The surface covered by this antibody Fv belongs to a DUF2949 domain-containing protein from Cyanobacteriota, and the sequence used here may be just one domain of it. The patch mixes helices and loops, offering aromatic and aliphatic side chains alongside polar groups and exposed backbone. Every structure and outcome below reflects how a predictive model sees the interface, and none comes from a bench measurement.

Target sequence: MTANRYQQLIDFLTQEVGISTESINIALKSCQQQQGPLPMILWQYGLITLEQLNEVFHWIETSFGPDETYNITINCEK

Starting Fv: VH: QVQLVQSGAEVKKPGASVKVSCKASGYTITDYGMGWFRQAPGQGLEWIGDIIVLYGNTNYNEIFKGKATMTADTSTNTAYMELSSLRSEDTAVYYCSRSLQHPIFDYWGQGTLVTVSS VL: DIQMTQRPDSLSASVGDRVTMSCKSSQSVPTNNDGKYLLTWYQQKPGQPPKLLIYWASTRYSGVPDRFSGSGSGTDFTFTISSLQPEDIATYYCQNGFGGILTFGQGTKVEIK

This is the structural model for those sequences.
């Protein structure tokens, strides 16, 4: 189930936000080292704007429930 | 007009703490990230850390973890950086700066000189 | 960890000269979604805060004169002042933000002969 949510997030990032697969892979590599949420790492790397970060968290909330915005353990385990 | 106005110069003794303020005008600090930097006399720029004010997320340079603490007060539109256990090598000009899009910083405060001497 | 090495440490040139300096990263600088390298140049005049000049390796920030330019790829980046002016006396810093960690070069000091 966690892997399915993770893939849904990756699909949203690539398809709706328009982040390249290469950029996501760079962030995923660092995410495993830092264990931070993927959207925050994307912002830190300059790959999304703060407006896009807000949009990603809103999508997480609407897709997985309001308690999931900061509780999604979108840790970078695969 | 975006402007970052920092608190005034400080003289501190070793072992003390200092808290530098950075008041933003012309924008709301929750809309951008804020970085903190320092520059010792005659030296280059050193990154301390940054904060995503809206989410409270902080990212510290490893050498400042446990020494620097970044916070913000959204009601006064002001960011803060506190440096603890001051030593003479902490003597520097400290800067706040707004991230245009991390890691790019477009507006800088005027700087705050912190002098640590016995 | 990424190290940023600038060369030369200092230079002296005449008004009107073309000035070039380099910034070398110990690891390949990452790109944004448009393929632009995340490499930034700042100018710092004595007694002043840094001023953003160039971001994404080659994009001039708003209000920056045309004489300032940046180029490069991978690990090797160049900053150029096409015609040095007296007000360009400053130290110039490159900055990399790979992995959310910000690293500055040691700076290149530009002086007038």
């Amino acid at each position: 189930m966690t892997a399915n949510r993770y893939q849904q997030l990756i699909d949203f990032l690539t398809q709706e936000v328009g982040i390249s697969t290469e950029s996501i892979n760079i962030a995923l590599k660092s995410c495993q080292q830092q264990q931070g949420p993927l959207p925050m790492i994307l912002w830190q790397y300059g790959l999304i704007t703060l407006e896009q970060l807000n949009e990603v968290f809103h999508w997480i909330e609407t897709s997985f429930g309001p308690d999931e915005t900061y509780n999604i353990t979108i840790n970078c385990e695969k | 007009q975006v402007q970052l106005v920092q608190s005034g110069a400080e003289v501190k003794k070793p072992g003390a703490s200092v808290k530098v303020s950075c008041k933003a005008s012309g924008y709301t600090i929750t809309d951008y990230g804020m970085g903190w930097f320092r520059q010792a006399p005659g030296q280059g720029l050193e990154w301390i850390g940054d904060i995503i004010v809206l989410y409270g997320n902080t990212n510290y340079n490893e050498i400042f973890k446990g020494k620097a603490t970044m916070t913000a007060d959204t009601s006064t539109n002001t960011a803060y950086m506190e440096l603890s256990s001051l030593r003479s090598e902490d003597t520097a000009v400290y800067y706040c700066s707004r991230s245009l899009q991390h890691p790019i910083f477009d507006y800088w405060g005027q700087g705050t000189l912190v002098t640590v001497s016995s | 960890d990424i190290q940023m090495t600038q060369r030369p440490d200092s230079l002296s040139a005449s008004v009107g000269d073309r000035v070039t300096m380099s910034c070398k990263s110990s690891q390949s600088v990452p790109t944004n979604n448009d393929g632009k390298y995340l490499l930034t140049w700042y100018q710092q005049k004595p007694g002043q805060p840094p001023k953003l000049l160039i971001y994404w390796a080659s994009t001039r920030y708003s209000g920056v004169p045309d004489r300032f330019s940046g180029s490069g790829s991978g690990t090797d980046f160049t900053f150029t002042i096409s015609s040095l002016q007296p007000e360009d006396i400053a130290t110039y810093y490159c900055q990399n933000g790979f992995g959310g960690i910000l690293t500055f070069g040691q700076g290149t000091k530009v002086e007038i002969k």

HC and LC mark the binder's heavy and light chains, each numbered sequentially rather than by an antibody scheme. At the start, CDR-H2 rests HC Ile52 on target Trp43 and HC Asn57 on target Met40, while HC Tyr55 lies against target Met40, Leu53 and Phe57 and hydrogen bonds to target Asn54. In CDR-H3, HC Gln101 and HC His102 bond to the target backbone. In CDR-L1, LC Asn33 meets target Ile19, Ser23 and Leu47. Each mutant is built from and compared with the best design so far, the incumbent.

Replacing HC Ser99 with Arg gives a predicted loss. The serine, in CDR-H3, only grazes target Trp43, and the arginine cannot be placed reliably. A long, positive side chain may be hard to accommodate here, but no modelled contact confirms this.

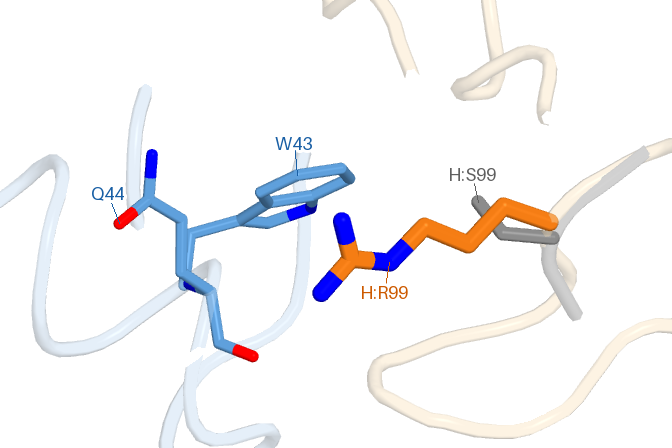
HC Ser99 to Arg is laid onto the earlier design's pose near target Trp43 and Gln44, with the old side chain gray, the new one orange and target residues blue. Here and below, any dashes link polar atoms that lie close in one sampled model; the text follows the consensus of the predictions, so the two can differ.

With HC Tyr32 to Met and HC His102 to Tyr, computed binding goes down. HC Tyr32 is marginal at target Leu50, whereas the histidine sits against target Trp43 and Gln44 and bonds to the latter's backbone. Losing that bond is a plausible cost, although the new side chains have uncertain positions and either replacement could be responsible.

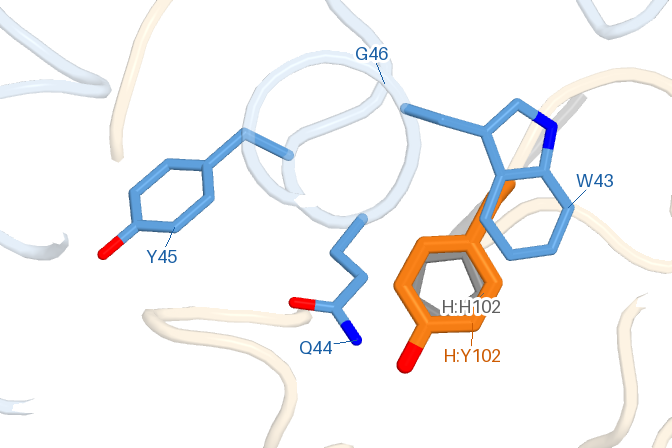
HC His102 to Tyr is shown with target Trp43, Gln44, Tyr45 and Gly46.

HC Tyr32 to Asn together with HC Asn57 to Gly produces a predicted loss. The mutant's geometry is unresolved, but glycine has no side chain to take over the contact with target Met40, and it may loosen CDR-H2. The missing tyrosine ring could matter too.

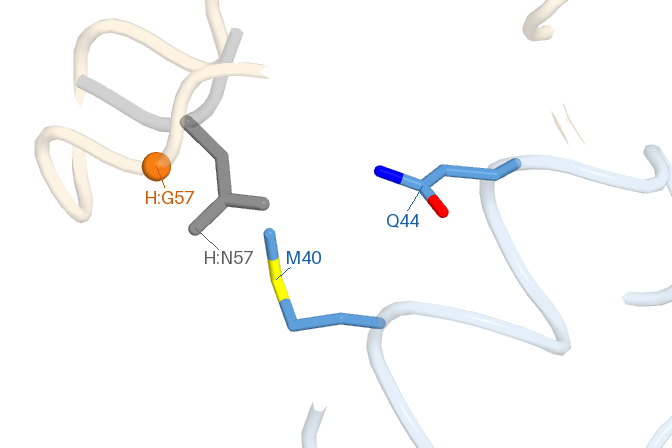
HC Asn57 to Gly is shown beside target Met40 and Gln44.

Changing HC Asp31 to Gly leaves computed binding about level, so the incumbent stays. Both residues merely brush target Leu50, which suggests that the carboxylate at this edge of CDR-H1 contributes little.

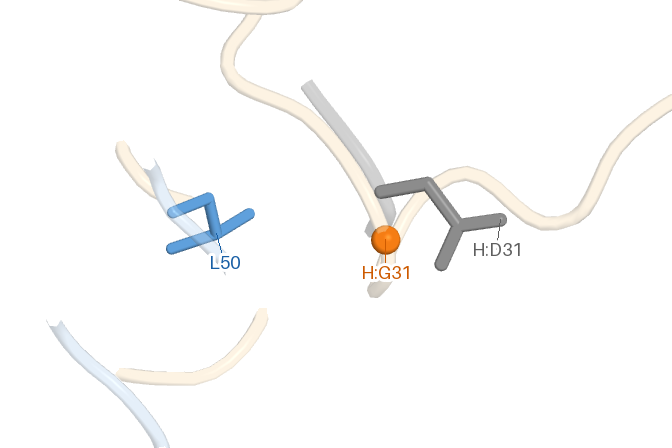
HC Asp31 to Gly appears next to target Leu50.

The mutant pairing HC Leu54 to His with HC Ser99 to Glu shows no appreciable predicted change and is not kept. The original residues skim target Asn54 and Trp43, respectively, and neither successor has a dependable pose. Glutamate is tolerated in this pair where arginine alone is not, so charge or bulk may matter at HC position 99, though the two replacements could also offset each other.

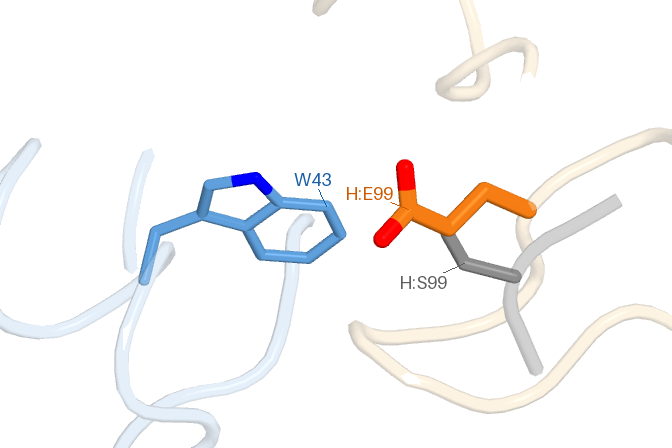
HC Ser99 to Glu is drawn with target Trp43.

For LC Asn32 to Tyr, the prediction is essentially unchanged, and the starting design remains the incumbent. The asparagine lightly touches target Gly46 and Leu47, while the ring settles onto that leucine. Next door, however, LC Asn33 loses its packing against target Ile19. One contact seems to be traded for another.

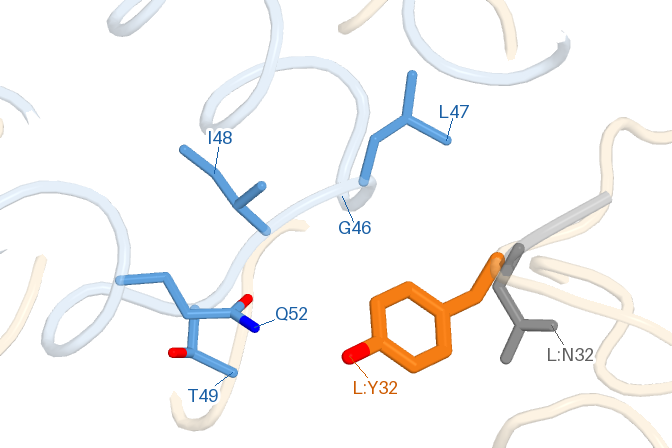
LC Asn32 to Tyr is shown with target Gly46 through Thr49 and Gln52.

When HC Leu54 becomes Lys, computed binding goes up, and this mutant is the new incumbent. The leucine hardly reaches target Asn54, but the lysine rests against it. A flexible chain with a charged tip probably suits this polar neighbour better than a branched hydrocarbon does, even without a modelled hydrogen bond.

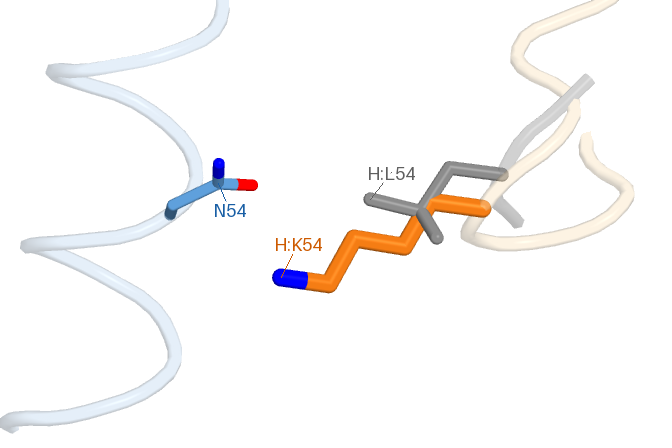
HC Leu54 to Lys appears beside target Asn54.

Combining HC Gln101 to Val with LC Gly100 to Leu brings a large predicted loss. The glutamine bonds to the backbone of target Gly46 and lies along target Thr49, while the glycine sits at the fringe of target Gln44 and Tyr45. Neither new residue is placed with confidence. Valine cannot make the side-chain hydrogen bond, and leucine may crowd CDR-L3, so both could contribute.

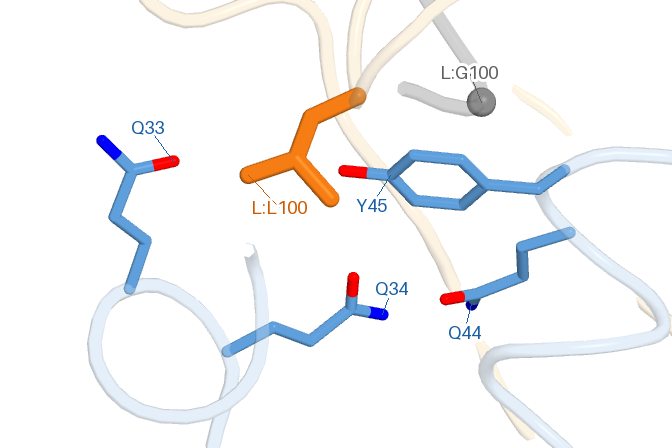
LC Gly100 to Leu is drawn among target Gln33, Gln34, Gln44 and Tyr45.

HC Lys54 to Leu plus HC Gln101 to Arg sends computed binding sharply down. The first replacement undoes the earlier gain near target Asn54. The second puts a longer, charged group in place of the amide that bonds to target Gly46. No reliable pose is available, but another steep drop involving HC Gln101 suggests that its fit is specific.

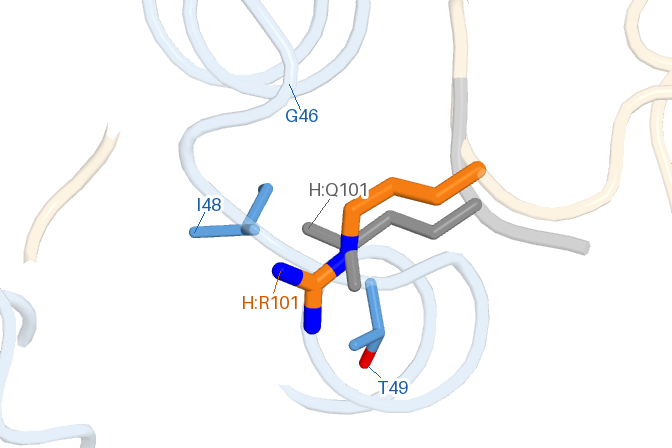
HC Gln101 to Arg is shown with target Gly46, Ile48 and Thr49.

LC Asn33 to Val and LC Leu38 to Val together give a predicted loss. In the current incumbent, the asparagine touches target Ile19 and hydrogen bonds to the backbone of target Gly18 and Ser20 and the side chains of target Ser20 and Ser23. Valine lies against target Gly18 and Ile19 but makes none of these bonds. LC position 38 stays peripheral, near target Tyr45, so the lost polar network is the likelier cause.

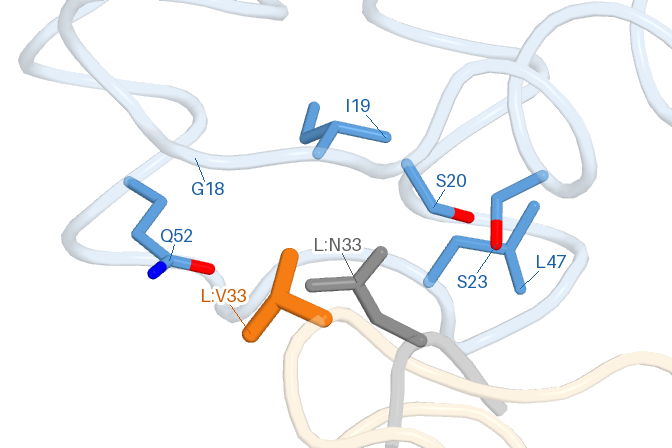
LC Asn33 to Val appears with target residues including Gly18, Ile19, Ser20 and Ser23.

Swapping HC Asn57 to Asp makes little difference to computed binding, and the incumbent holds. The similarly shaped aspartate preserves the contact with target Met40 and adds a hydrogen bond to target Gln44. The cost of taking a carboxylate partly out of water may cancel the value of that bond.

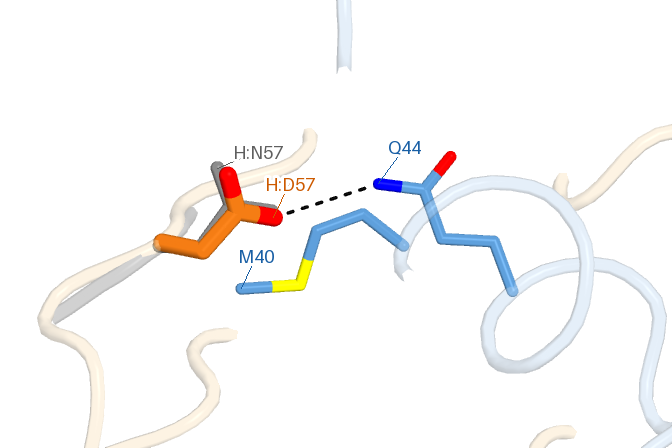
HC Asn57 to Asp is drawn with target Met40 and Gln44.

With HC Tyr32 to Glu and HC Tyr55 to Arg, computed binding falls. HC Tyr55 covers the hydrophobic group of target Met40, Leu53 and Phe57 while bonding to target Asn54, a role that arginine probably fills poorly. The new positions are uncertain, however, and HC Tyr32, despite its faint contact with target Leu50, is again replaced in a losing pair.

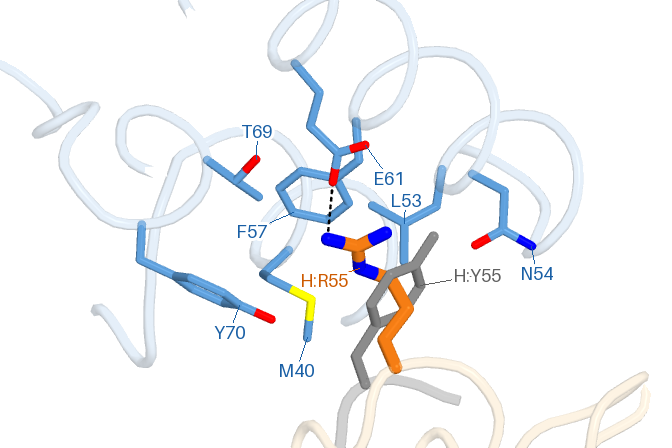
HC Tyr55 to Arg is shown with target residues including Met40, Leu53, Asn54 and Phe57.

HC Leu100 to Glu with HC His102 to Arg yields a predicted gain, and both join HC Lys54 in the incumbent. The leucine has no persistent target contact, whereas the glutamate forms a main-chain hydrogen bond with the backbone of target Leu50, despite sitting near the like charge of target Glu51. Arginine retains the histidine's contacts with target Trp43 and Gln44, including the backbone bond. Between them, HC Gln101 gains packing against target Gly46 and Ile48. The whole loop appears to seat more closely, and neither replacement can be credited alone.

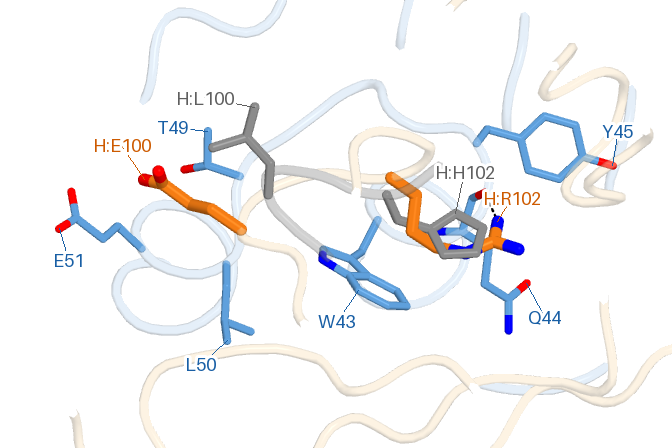
HC His102 to Arg and HC Leu100 to Glu are drawn with target Trp43 through Tyr45 and Thr49 through Glu51.

On its own, LC Gly100 to Leu lowers computed binding. Glycine only skirts target Gln44 and Tyr45, while leucine presses against target Gln34 and Gln44. The added contact does not help, perhaps because it puts hydrocarbon against polar amides or because the loop needs glycine's conformational freedom.

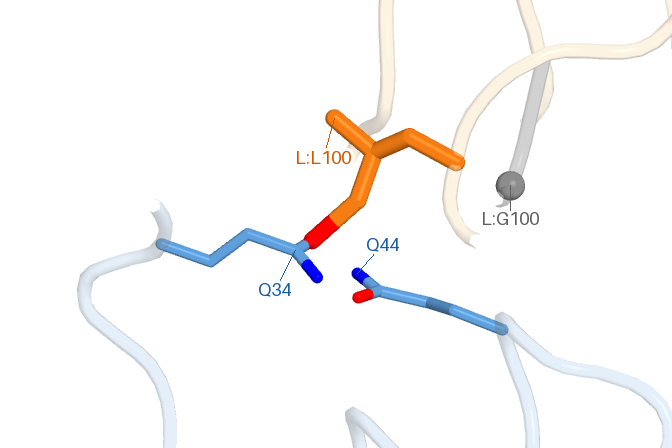
LC Gly100 to Leu appears with target Gln34 and Gln44.

HC Tyr55 to Val alongside LC Gly100 to Arg causes a large predicted loss. Valine still reaches target Phe57 but gives up target Met40, Leu53 and the bond to target Asn54. Arginine finds target Gln35 and Gln44 without rescuing the pair. Uncovering the hydrophobic patch is a likely cost, and bulk at LC position 100 may add to it.

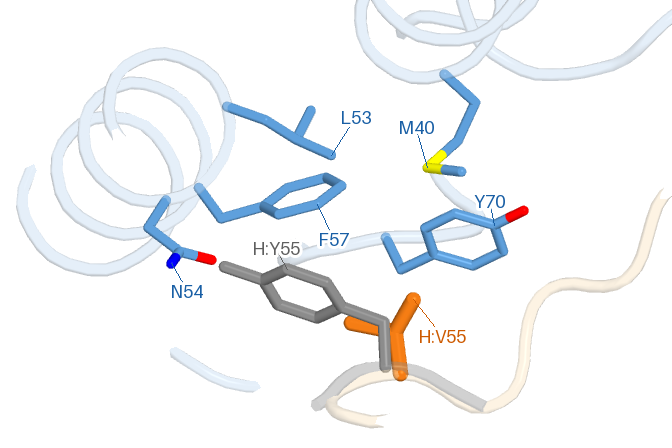
HC Tyr55 to Val is shown with target Met40, Leu53, Asn54, Phe57 and Tyr70.

When HC Asp50 changes to Ala, computed binding drops steeply. The aspartate scarcely meets target Trp43 and alanine has no stable target contact, so the local change explains little. Elsewhere, HC Arg102 loses its bond to the backbone of target Gln44, and LC Asn33 loses bonds to target Gly18 and Ser20. New bonds, from HC Asn57 to target Gln44 and LC Asn33 to the backbone of target Leu47, do not compensate. These scattered shifts suggest that the aspartate helps organize the binding loops.

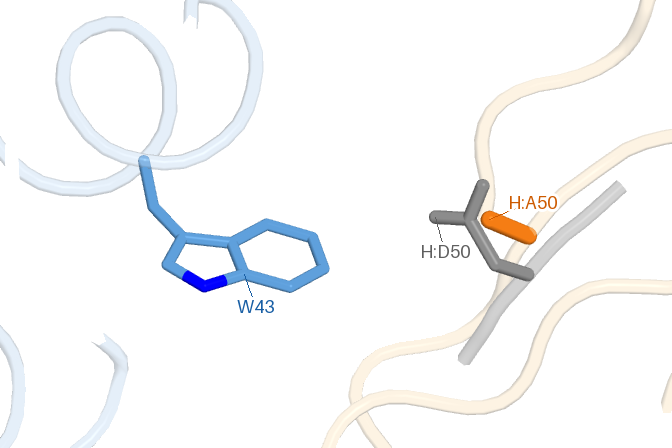
HC Asp50 to Ala is drawn near target Trp43.

Pairing HC Asp50 to Ala with LC Thr31 to Phe also gives a large predicted loss. Phenylalanine, like threonine, makes only glancing contact with target Leu47. HC Asn59 gains contact with target Gln44 and HC Glu100 gains a backbone hydrogen bond to target Trp43, but HC Gln101 loses its packing on target Gly46. Given its effect alone, the alanine probably accounts for most of the drop.

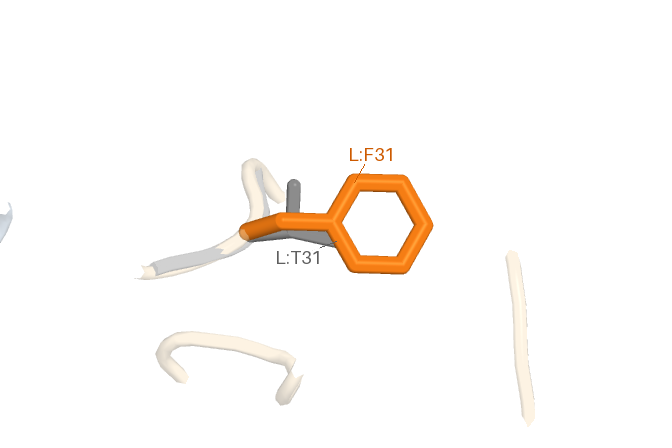
LC Thr31 to Phe is shown with no target residue close enough to draw.

HC Gly33 to Ala and LC Gly97 to Leu raise computed binding, and both enter the incumbent. HC Gly33 is barely within reach of target Trp43 and Leu50, whereas alanine sits against the tryptophan. LC Gly97 has no consistent contact, whereas leucine leans on target Tyr45. HC Asn59 also gains packing and a hydrogen bond with target Gln44, while HC Gln101 gives up packing on target Gly46. Filling space beside aromatic rings plausibly explains the gain, though the two contributions are not separated.

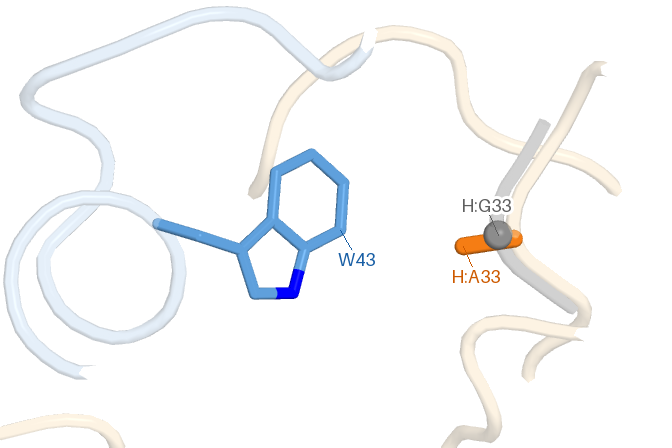
HC Gly33 to Ala appears beside target Trp43.

This last mutant is the best design overall, carrying HC Gly33 to Ala, HC Leu54 to Lys, HC Leu100 to Glu, HC His102 to Arg and LC Gly97 to Leu. It represents a large predicted gain over the start, with an interface modelled at moderate confidence.

Final Fv: VH: QVQLVQSGAEVKKPGASVKVSCKASGYTITDYAMGWFRQAPGQGLEWIGDIIVKYGNTNYNEIFKGKATMTADTSTNTAYMELSSLRSEDTAVYYCSRSEQRPIFDYWGQGTLVTVSS VL: DIQMTQRPDSLSASVGDRVTMSCKSSQSVPTNNDGKYLLTWYQQKPGQPPKLLIYWASTRYSGVPDRFSGSGSGTDFTFTISSLQPEDIATYYCQNLFGGILTFGQGTKVEIK

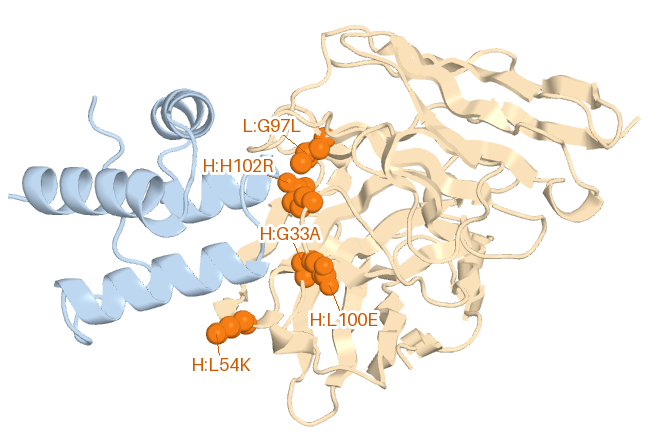
The whole final complex is shown with the target pale blue, the binder pale orange and the side chains that differ from the start as orange spheres.

For this target, the predictions favor nonpolar cover over the helices and well-placed hydrogen bonds along the loops. The cover comes from an aromatic residue at HC position 55 over target Leu53 and Phe57, HC Ile52 and HC Asn57 at target Met40, and the jointly introduced HC Ala33 and LC Leu97 beside target Trp43 and Tyr45. The polar anchors are amides: HC Gln101 at the backbone of target Gly46, LC Asn33 around target Gly18 to Ser23, and HC Asn59 at target Gln44. Lysine is preferred to leucine at HC position 54, and HC Glu100 with HC Arg102 is favored as a pair that engages the backbone of target Leu50 and Gln44.

The predictions also favor keeping HC Asp50 and LC Gly100, however little they touch the target. They argue against arginine at HC position 99 and, on evidence from paired replacements only, against giving up the HC Tyr55 ring or the amides of HC Gln101 and LC Asn33. New contacts appear most useful when those anchors stay in place.